User: My target is an ATP synthase F1 complex delta/epsilon subunit N-terminal domain-containing protein from Candidatus Saccharibacteria, possibly just one domain of it.

Target: MVAEDVAPPETEAPAEQAQTHGGKPTVACKVYAPFKVYFEGEAYSVSAVNATGPFDILPKHHNFLCMLVPCNLKIESPDGEKIIKIHRALMHVKANRIVVFMDV

Starting nanobody: EVQLVESGGGLVQPGGSLRLSCAASGFSISDSLVSWVRQAPGKGLEWIGRIYGDFPAGYNPSLQSLVTISRDNSKNTLYLQMNSLRAEDTATYYCARTDLFSEETTYYWGQGTTVTVSS

Predicted starting complex, target first:
């Protein structure tokens, strides 16, 4: 049982509020390097590569922490596709939020 | 309260080696993303690398052959080993902590330790 502070009606896909854009589910996504933010916004999906191969993160994905290998990180957002070249990064997925810390 | 204290700086000859230390208090370095950053006189900040959890250390590719980051969790201390030093490595070296899981990108800095590479 997650400890939600309020009894919201029953729209609850819990945790934080279910995020949608035009009726399509989204996940909050931030991609940054030590001194620069590359992306911060909603995403329909994020695609990347780790040591086991390519994978996708969709909204409401379970908790996930890994290191990314060189790849093109693809973000499908309401504002279009964003591609960020990754040399090496840490990716954390939790509570409908994706954070990517790039090693430059 | 969070504190980071760098030490080990000083004068070193070209080609030499030096190990810097960053003693942390008020948090556990084993649970945090902690970086080394440097600033040469009159220049901007340059990220050297970071350590986080049990993942291998990550490095700025332009510096990775020069440096090694390690830590000693029992002393809550981060280290920066530098080898084959050159005059352009003269800088103030800082350790910095950031909260990887926060929505804000905030760095908590030490006071720095100065390294001078000179004949």
């Amino acid at each position: 049982m997650v400890a939600e502070d309020v009894a919201p009606p029953e729209t609850e896909a819990p945790a934080e509020q279910a995020q949608t854009h035009g009726g399509k589910p989204t996940v909050a996504c931030k991609v940054y390097a030590p001194f620069k933010v590359y992306f911060e916004g909603e995403a329909y999906s994020v695609s990347a590569v780790n040591a086991t191969g390519p994978f996708d993160i969709l909204p409401k994905h379970h908790n996930f922490l890994c290191m990314l290998v060189p790849c093109n990180l693809k973000i499908e957002s309401p504002d279009g596709e964003k591609i960020i070249k990754i040399h090496r990064a840490l990716m954390h997925v939790k509570a409908n939020r994706i954070v990517v810390f790039m090693d430059v | 309260e969070v504190q980071l204290v760098e030490s080990g700086g000083g004068l070193v000859q070209p080609g030499g080696s030096l190990r810097l230390s960053c003693a942390a208090s008020g948090f556990s370095i084993s649970d945090s993303l902690v970086s080394w950053v440097r600033q040469a006189p009159g220049k901007g900040l340059e990220w050297i690398g970071r350590i986080y959890g049990d993942f291998p250390a990550g490095y700025n590719p332009s510096l990775q052959s020069l440096v090694t980051i390690s830590r000693d969790n029992s002393k809550n201390t981060l280290y920066l080993q530098m080898n084959s030093l050159r005059a352009e490595d003269t800088a103030t070296y800082y350790c910095a902590r950031t909260d990887l899981f926060s929505e804000e990108t905030t760095y908590y800095w030490g006071q720095g330790t100065t390294v001078t590479v000179s004949s």

How does the design sit?

Model: Numbering runs sequentially along each chain, without an antibody scheme. The binder's framework residues V37, L45 and W47 gather around target F35. In CDR2, R50 forms a salt bridge with target D103, while Y52 and F55 meet the hydrophobic surface around target L90. CDR1 and CDR3 both touch target F101, and CDR3 adds polar contacts to target K30, P34 and R97. All structures and outcomes here are computed predictions, plausible but unconfirmed by measurement.

User: The first trial makes R50E, F55S and L100K. Besides its salt bridge, R50 touches target L90 and lies near target R88. F55 covers target L65, C66, M67 and L90, and CDR3's L100 rests on target F101. Is the binder improved?

Model: It appears not; predicted binding is far worse. No reliable pose emerges. Reversing the charge opposite target D103 and making hydrophobic contacts polar could each hurt.

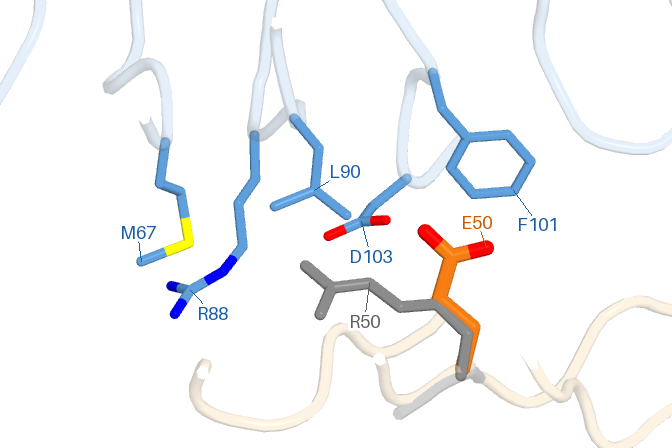
R50E overlaid on the earlier pose, with the old side chain gray, the new orange, and target R88, L90 and D103 blue. Here and below, any dashes link polar atoms that lie close in one sampled model; a bond that most other predictions lack is treated as absent in the text.

User: In CDR2, P56 grazes target M67 and R88, A57 grazes that same arginine, and Y59 skims target D103 and V104. How would P56A, A57G and Y59F change engagement?

Model: They greatly weaken predicted engagement, leaving the binder's placement uncertain. Such light contacts hardly explain that, though losing proline and gaining glycine may loosen the loop.

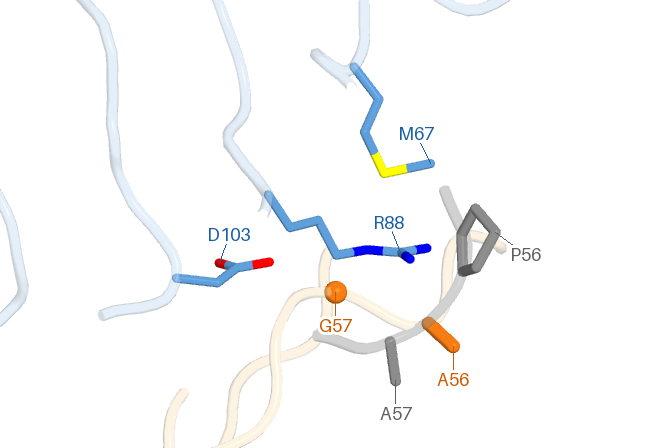
P56A and A57G overlaid on the earlier pose, near target M67, R88 and D103.

User: Binder R50 pairs with target D103 and, like its neighbor Y52, leans on target L90. Would you expect R50F with Y52L to destabilise the complex?

Model: Yes, it is likely destabilised severely, with no dependable pose. Phenylalanine cannot form the salt bridge, a plausible cost, but Y52L may contribute too.

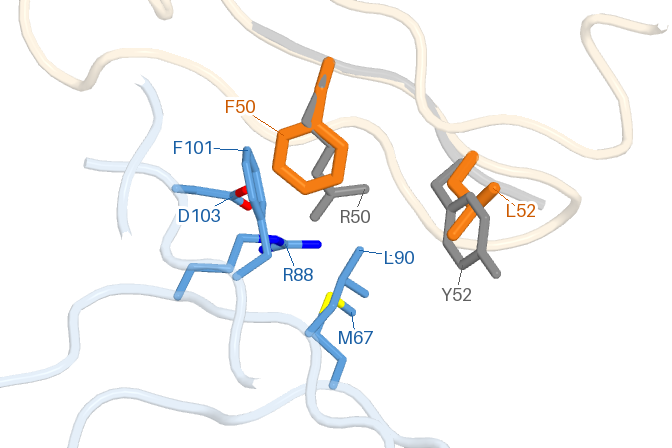
R50F and Y52L overlaid on the earlier pose, near target L90, F101 and D103.

User: CDR3's E103 forms a salt bridge with target R97. Does E103D improve binding?

Model: No, it's predicted to be roughly neutral, so it isn't kept. The shorter acid loses the bridge and binder T105 slips off target Y32, while binder F101 gains target V99, perhaps compensating.

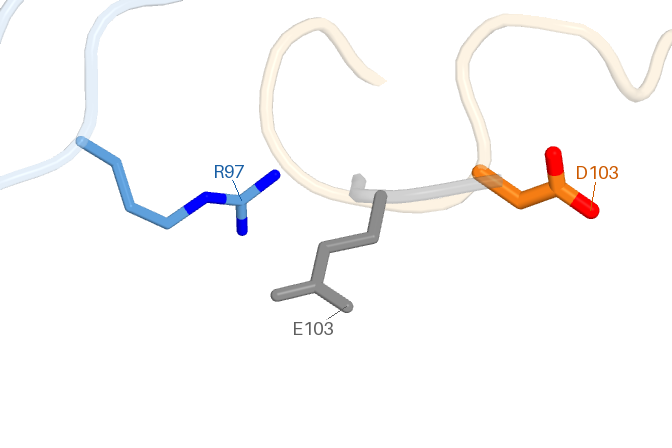
Binder swap E103D with target R97.

User: Next come R50H, D99R and E103H. R50 and E103 pair with target D103 and R97 respectively, while CDR3's D99 has no stable partner. Real talk, is this bad news for binding?

Model: Yes, predicted binding suffers badly, and no clear pose remains. Histidine is short and mostly uncharged, so it probably replaces arginine poorly, though the other charge changes could matter.

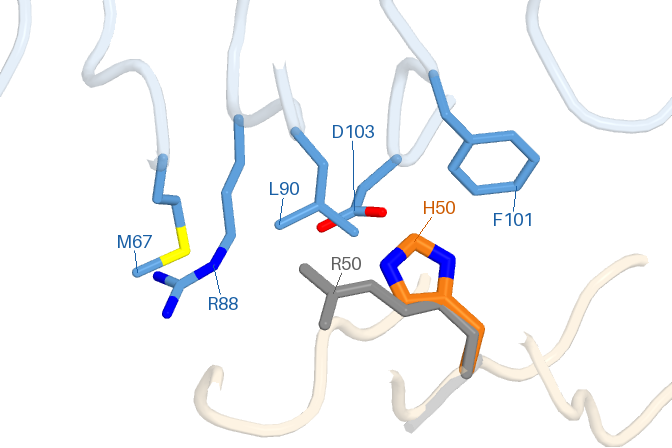
R50H overlaid on the earlier pose, near target R88, L90 and D103.

User: Binder L100 sits against target F101. Is the binder improved by L100I?

Model: It appears not; the prediction hardly changes. Isoleucine keeps that contact, suggesting either branching pattern fits. The starting sequence remains the working design.

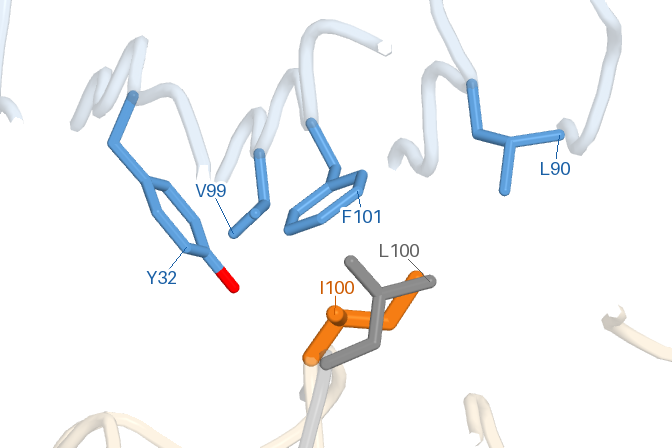
L100I among target Y32, L90, V99 and F101.

User: Binder F55 covers target L65, C66, M67 and L90, and binder E103 pairs with target R97. How would F55V with E103D change engagement?

Model: They strengthen predicted engagement, and both enter the working design. V55 covers the same patch, and binder D103 holds the salt bridge this time. Binder W47 and R50 gain target F101, and binder Y52 hydrogen-bonds to target H92. Since E103D alone is neutral, F55V probably drives the gain, its smaller side chain letting the neighbors settle closer.

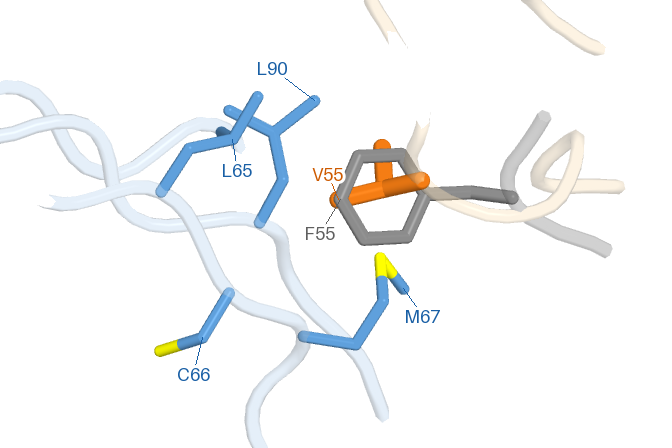
F55V against target L65, C66, M67 and L90.

User: V55 now occupies that patch, and CDR3's T98 only brushes target Y32. Would you expect V55F with T98K to destabilise the complex?

Model: Yes, it is likely destabilised. F55 touches target L65, C66 and M67 but misses L90. K98 reaches target Y32, while binder T105 loses its hydrogen bond to target K30. Restored bulk at 55 or a partly buried charge at 98 could be responsible.

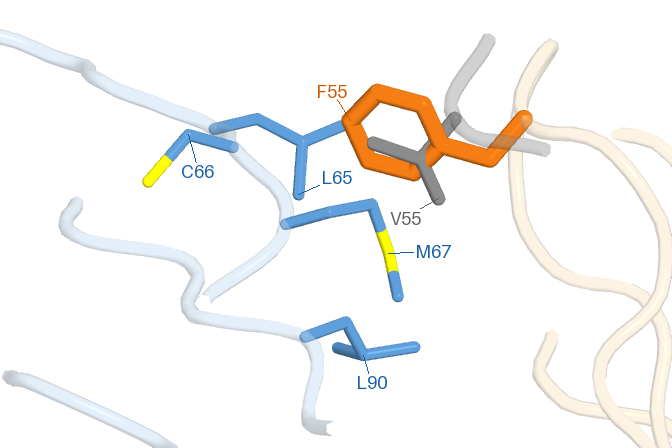
V55F beside target L65, C66, M67 and L90.

User: CDR1's L33 rests on target F101, CDR3's S102 skims target K30 and R97, and binder D103 pairs with that arginine. Do L33W, S102D and D103E improve binding?

Model: No, they make predicted binding far worse, with no trustworthy pose. Tryptophan might crowd target F101, but this trial cannot separate the swaps.

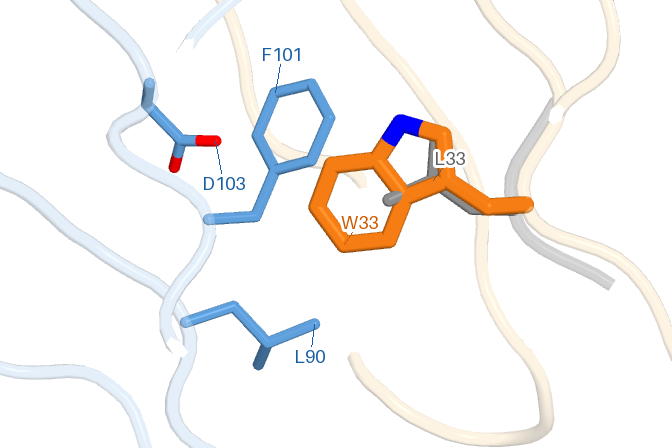
L33W near target L90, F101 and D103.

User: Take S102Y alone, replacing the serine that skims target K30 and R97. Frankly, is that bad news?

Model: Yes, modelled binding suffers greatly. The tyrosine merely grazes target R97, while binder R50, V55 and P61 lose target L90, C66 and V104 respectively. Those distant losses suggest the large ring shifts the whole binder.

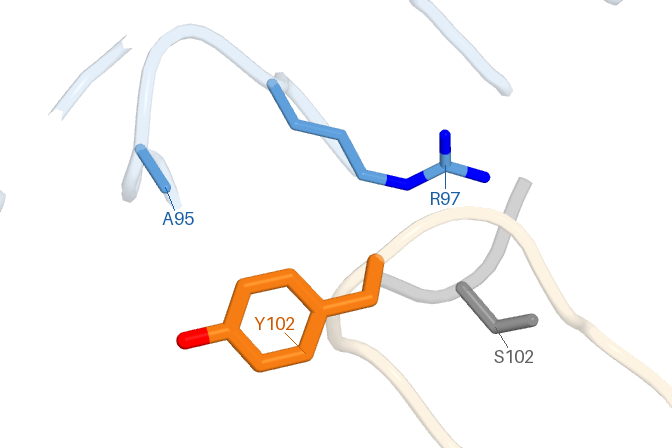
S102Y near target A95 and R97, with the old binder overlaid on the new pose.

User: Binder T98 still only brushes target Y32. Is the binder improved by T98L?

Model: It appears so; predicted binding improves, and L98 joins the working design. It nestles against target Y32 and F101, and binder L100 gains a backbone hydrogen bond to that tyrosine. Leucine probably fills a hydrophobic space between the rings that threonine leaves open.

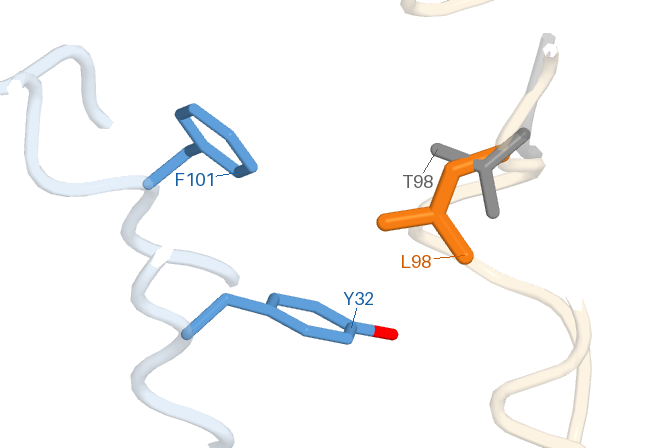
T98L with target Y32 and F101.

User: Binder Y52 now touches target L65, L90 and H92, hydrogen-bonding to the histidine. Binder T105 hydrogen-bonds to target K30 and touches target Y32, while CDR1's S28 has no lasting contact. How would S28T, Y52F and T105G change engagement?

Model: They sharply weaken computed engagement. F52 keeps the packing without the hydrogen bond, and G105 scarcely reaches the target. Binder P56 and F101 lose target M67 and V99 respectively, and binder L100 loses its backbone bond. The missing tyrosine hydroxyl is a suspect, though it isn't tested alone.

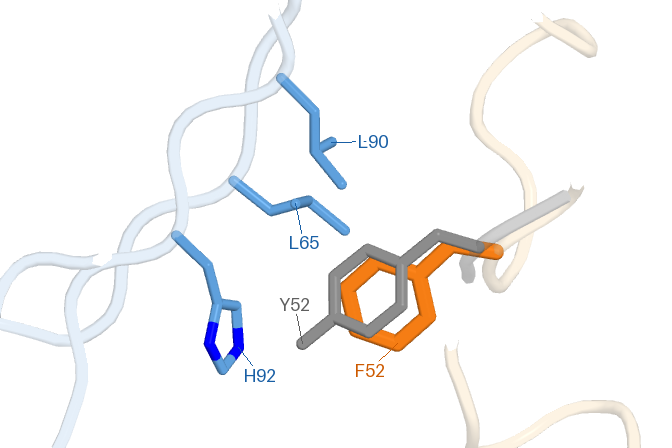
Y52F beside target L65, L90 and H92.

User: Binder R50 touches target L90 and F101 and pairs with target D103, which binder Y59 grazes. Y52 has its bond to target H92. Would you expect R50K, Y52L and Y59H to destabilise the complex?

Model: Yes, it is likely much less stable, and no convincing pose appears. Keeping a positive charge at 50 is insufficient in this combination; arginine's broad tip or either tyrosine may matter.

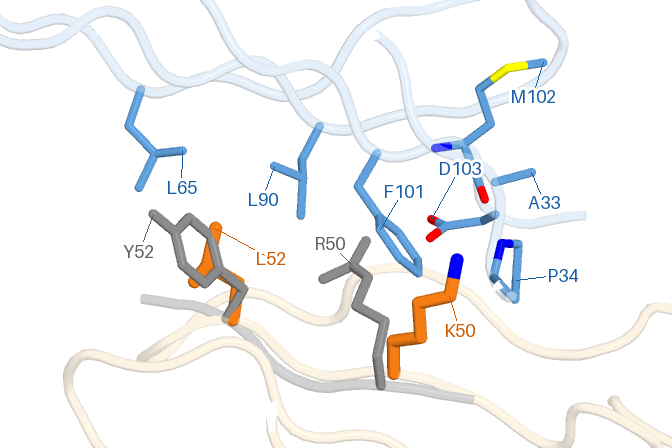
Y52L and R50K overlaid on the earlier pose, near target L65, L90, F101 and D103.

User: Binder P56 now rests on target M67, and T105 contacts target K30 and Y32. Do P56K and T105V improve binding?

Model: No, they make predicted binding worse. K56 trades target M67 for a salt bridge with target D5, and V105 keeps target Y32 but loses the hydrogen bond. A bridge to the target's possibly mobile N-terminus may not repay the loss of proline's packing and rigidity.

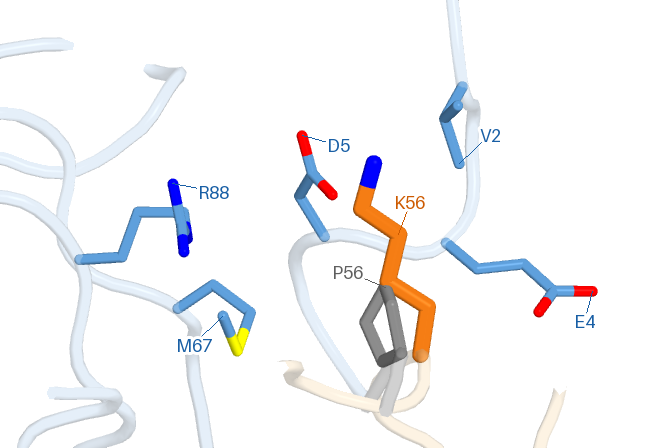
P56K with target E4, D5, M67 and R88.

User: Binder V55 covers the patch around target M67, and S102 now just brushes target Y32. Honestly, are V55M and S102W bad news?

Model: Yes, binding is expected to suffer heavily. M55 keeps valine's partners, W102 only skims target K30 and R97, and binder P56 loses target M67. Extra bulk at either position could be the cause, in line with earlier trials.

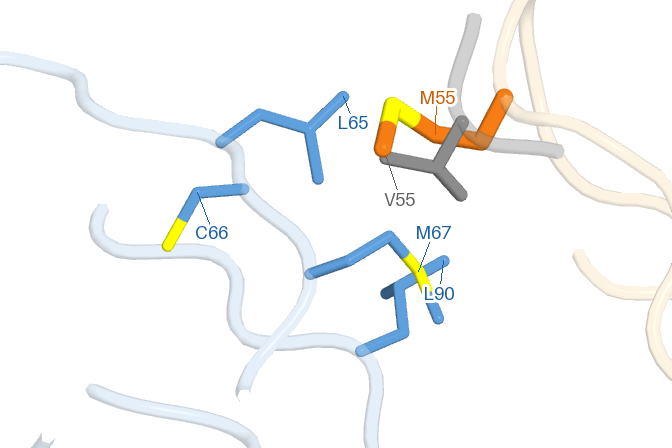
V55M against target L65, C66, M67 and L90.

User: Binder L98 lies against target Y32 and F101. Is the binder improved by L98W?

Model: It appears not; predicted binding worsens. Tryptophan keeps both partners and adds target P34, but binder Y107 loses its hydrogen bond to that proline's backbone, and T105 leaves target Y32. The ring probably displaces its neighbors.

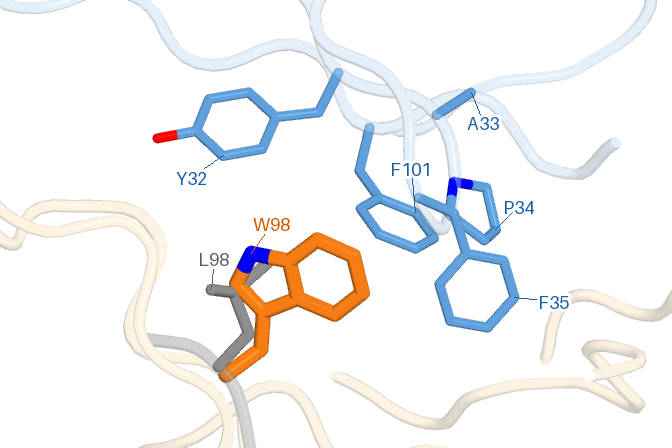
L98W among target Y32, P34, F35 and F101.

User: CDR2's D54 grazes target L65, CDR3's E104 has no regular partner, and T105 bonds to target K30 and touches target Y32. How would D54G, E104D and T105G change engagement?

Model: They strengthen predicted engagement, and all enter the working design. The contacts don't explain why: G54 still grazes target L65, D104 stays free, and G105 only brushes threonine's former partners. Glycine may relieve loop strain, but no single swap can take credit.

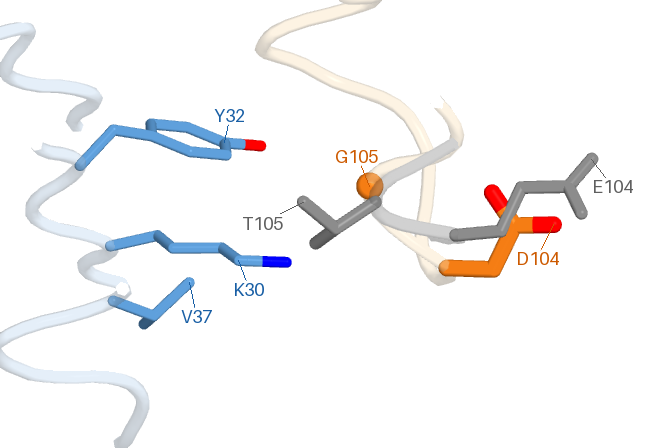
T105G and E104D near target K30, Y32 and V37.

User: Which design comes out best overall?

Model: This working design, carrying D54G, F55V, T98L, E103D, E104D and T105G. It is predicted to bind far better than the start, with a confidently modelled interface.

Final nanobody: EVQLVESGGGLVQPGGSLRLSCAASGFSISDSLVSWVRQAPGKGLEWIGRIYGGVPAGYNPSLQSLVTISRDNSKNTLYLQMNSLRAEDTATYYCARLDLFSDDGTYYWGQGTTVTVSS

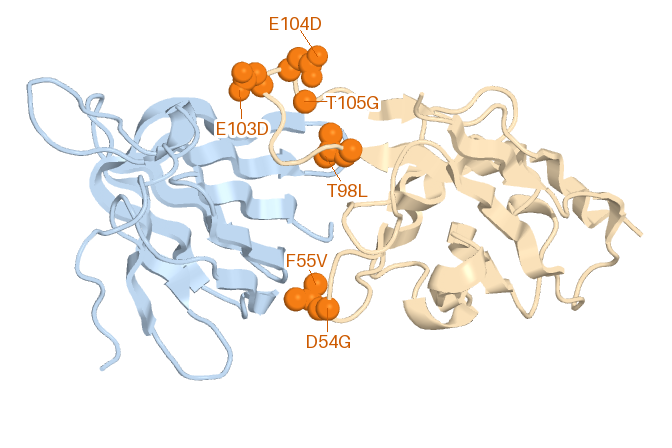
The final complex, with the target pale blue, the binder pale orange and side chains changed from the start as orange spheres.

User: What does this target want from a binder?

Model: The predictions favor a closely fitted hydrophobic surface. Binder V37, L45 and W47 surround target F35, and L33 meets target F101. A compact valine at binder 55 suits target L65, C66, M67 and L90, supported by proline at 56. Leucine at binder 98 fits target Y32 and F101 better than threonine or tryptophan, and binder 100 accepts leucine or isoleucine.

The favored designs also keep binder R50 paired with target D103, Y52 bonded to target H92, Y107 bonded to the backbone of target P34, and an acid at 103 facing target R97. The hydrogen bond to target K30 appears dispensable, at least with glycine at binder 54 and 105 and aspartate at 104.

The predictions disfavor large aromatics at binder 55, 98 and 102. Every trial replacing binder R50 or Y52 also fares far worse, although neither is ever swapped alone.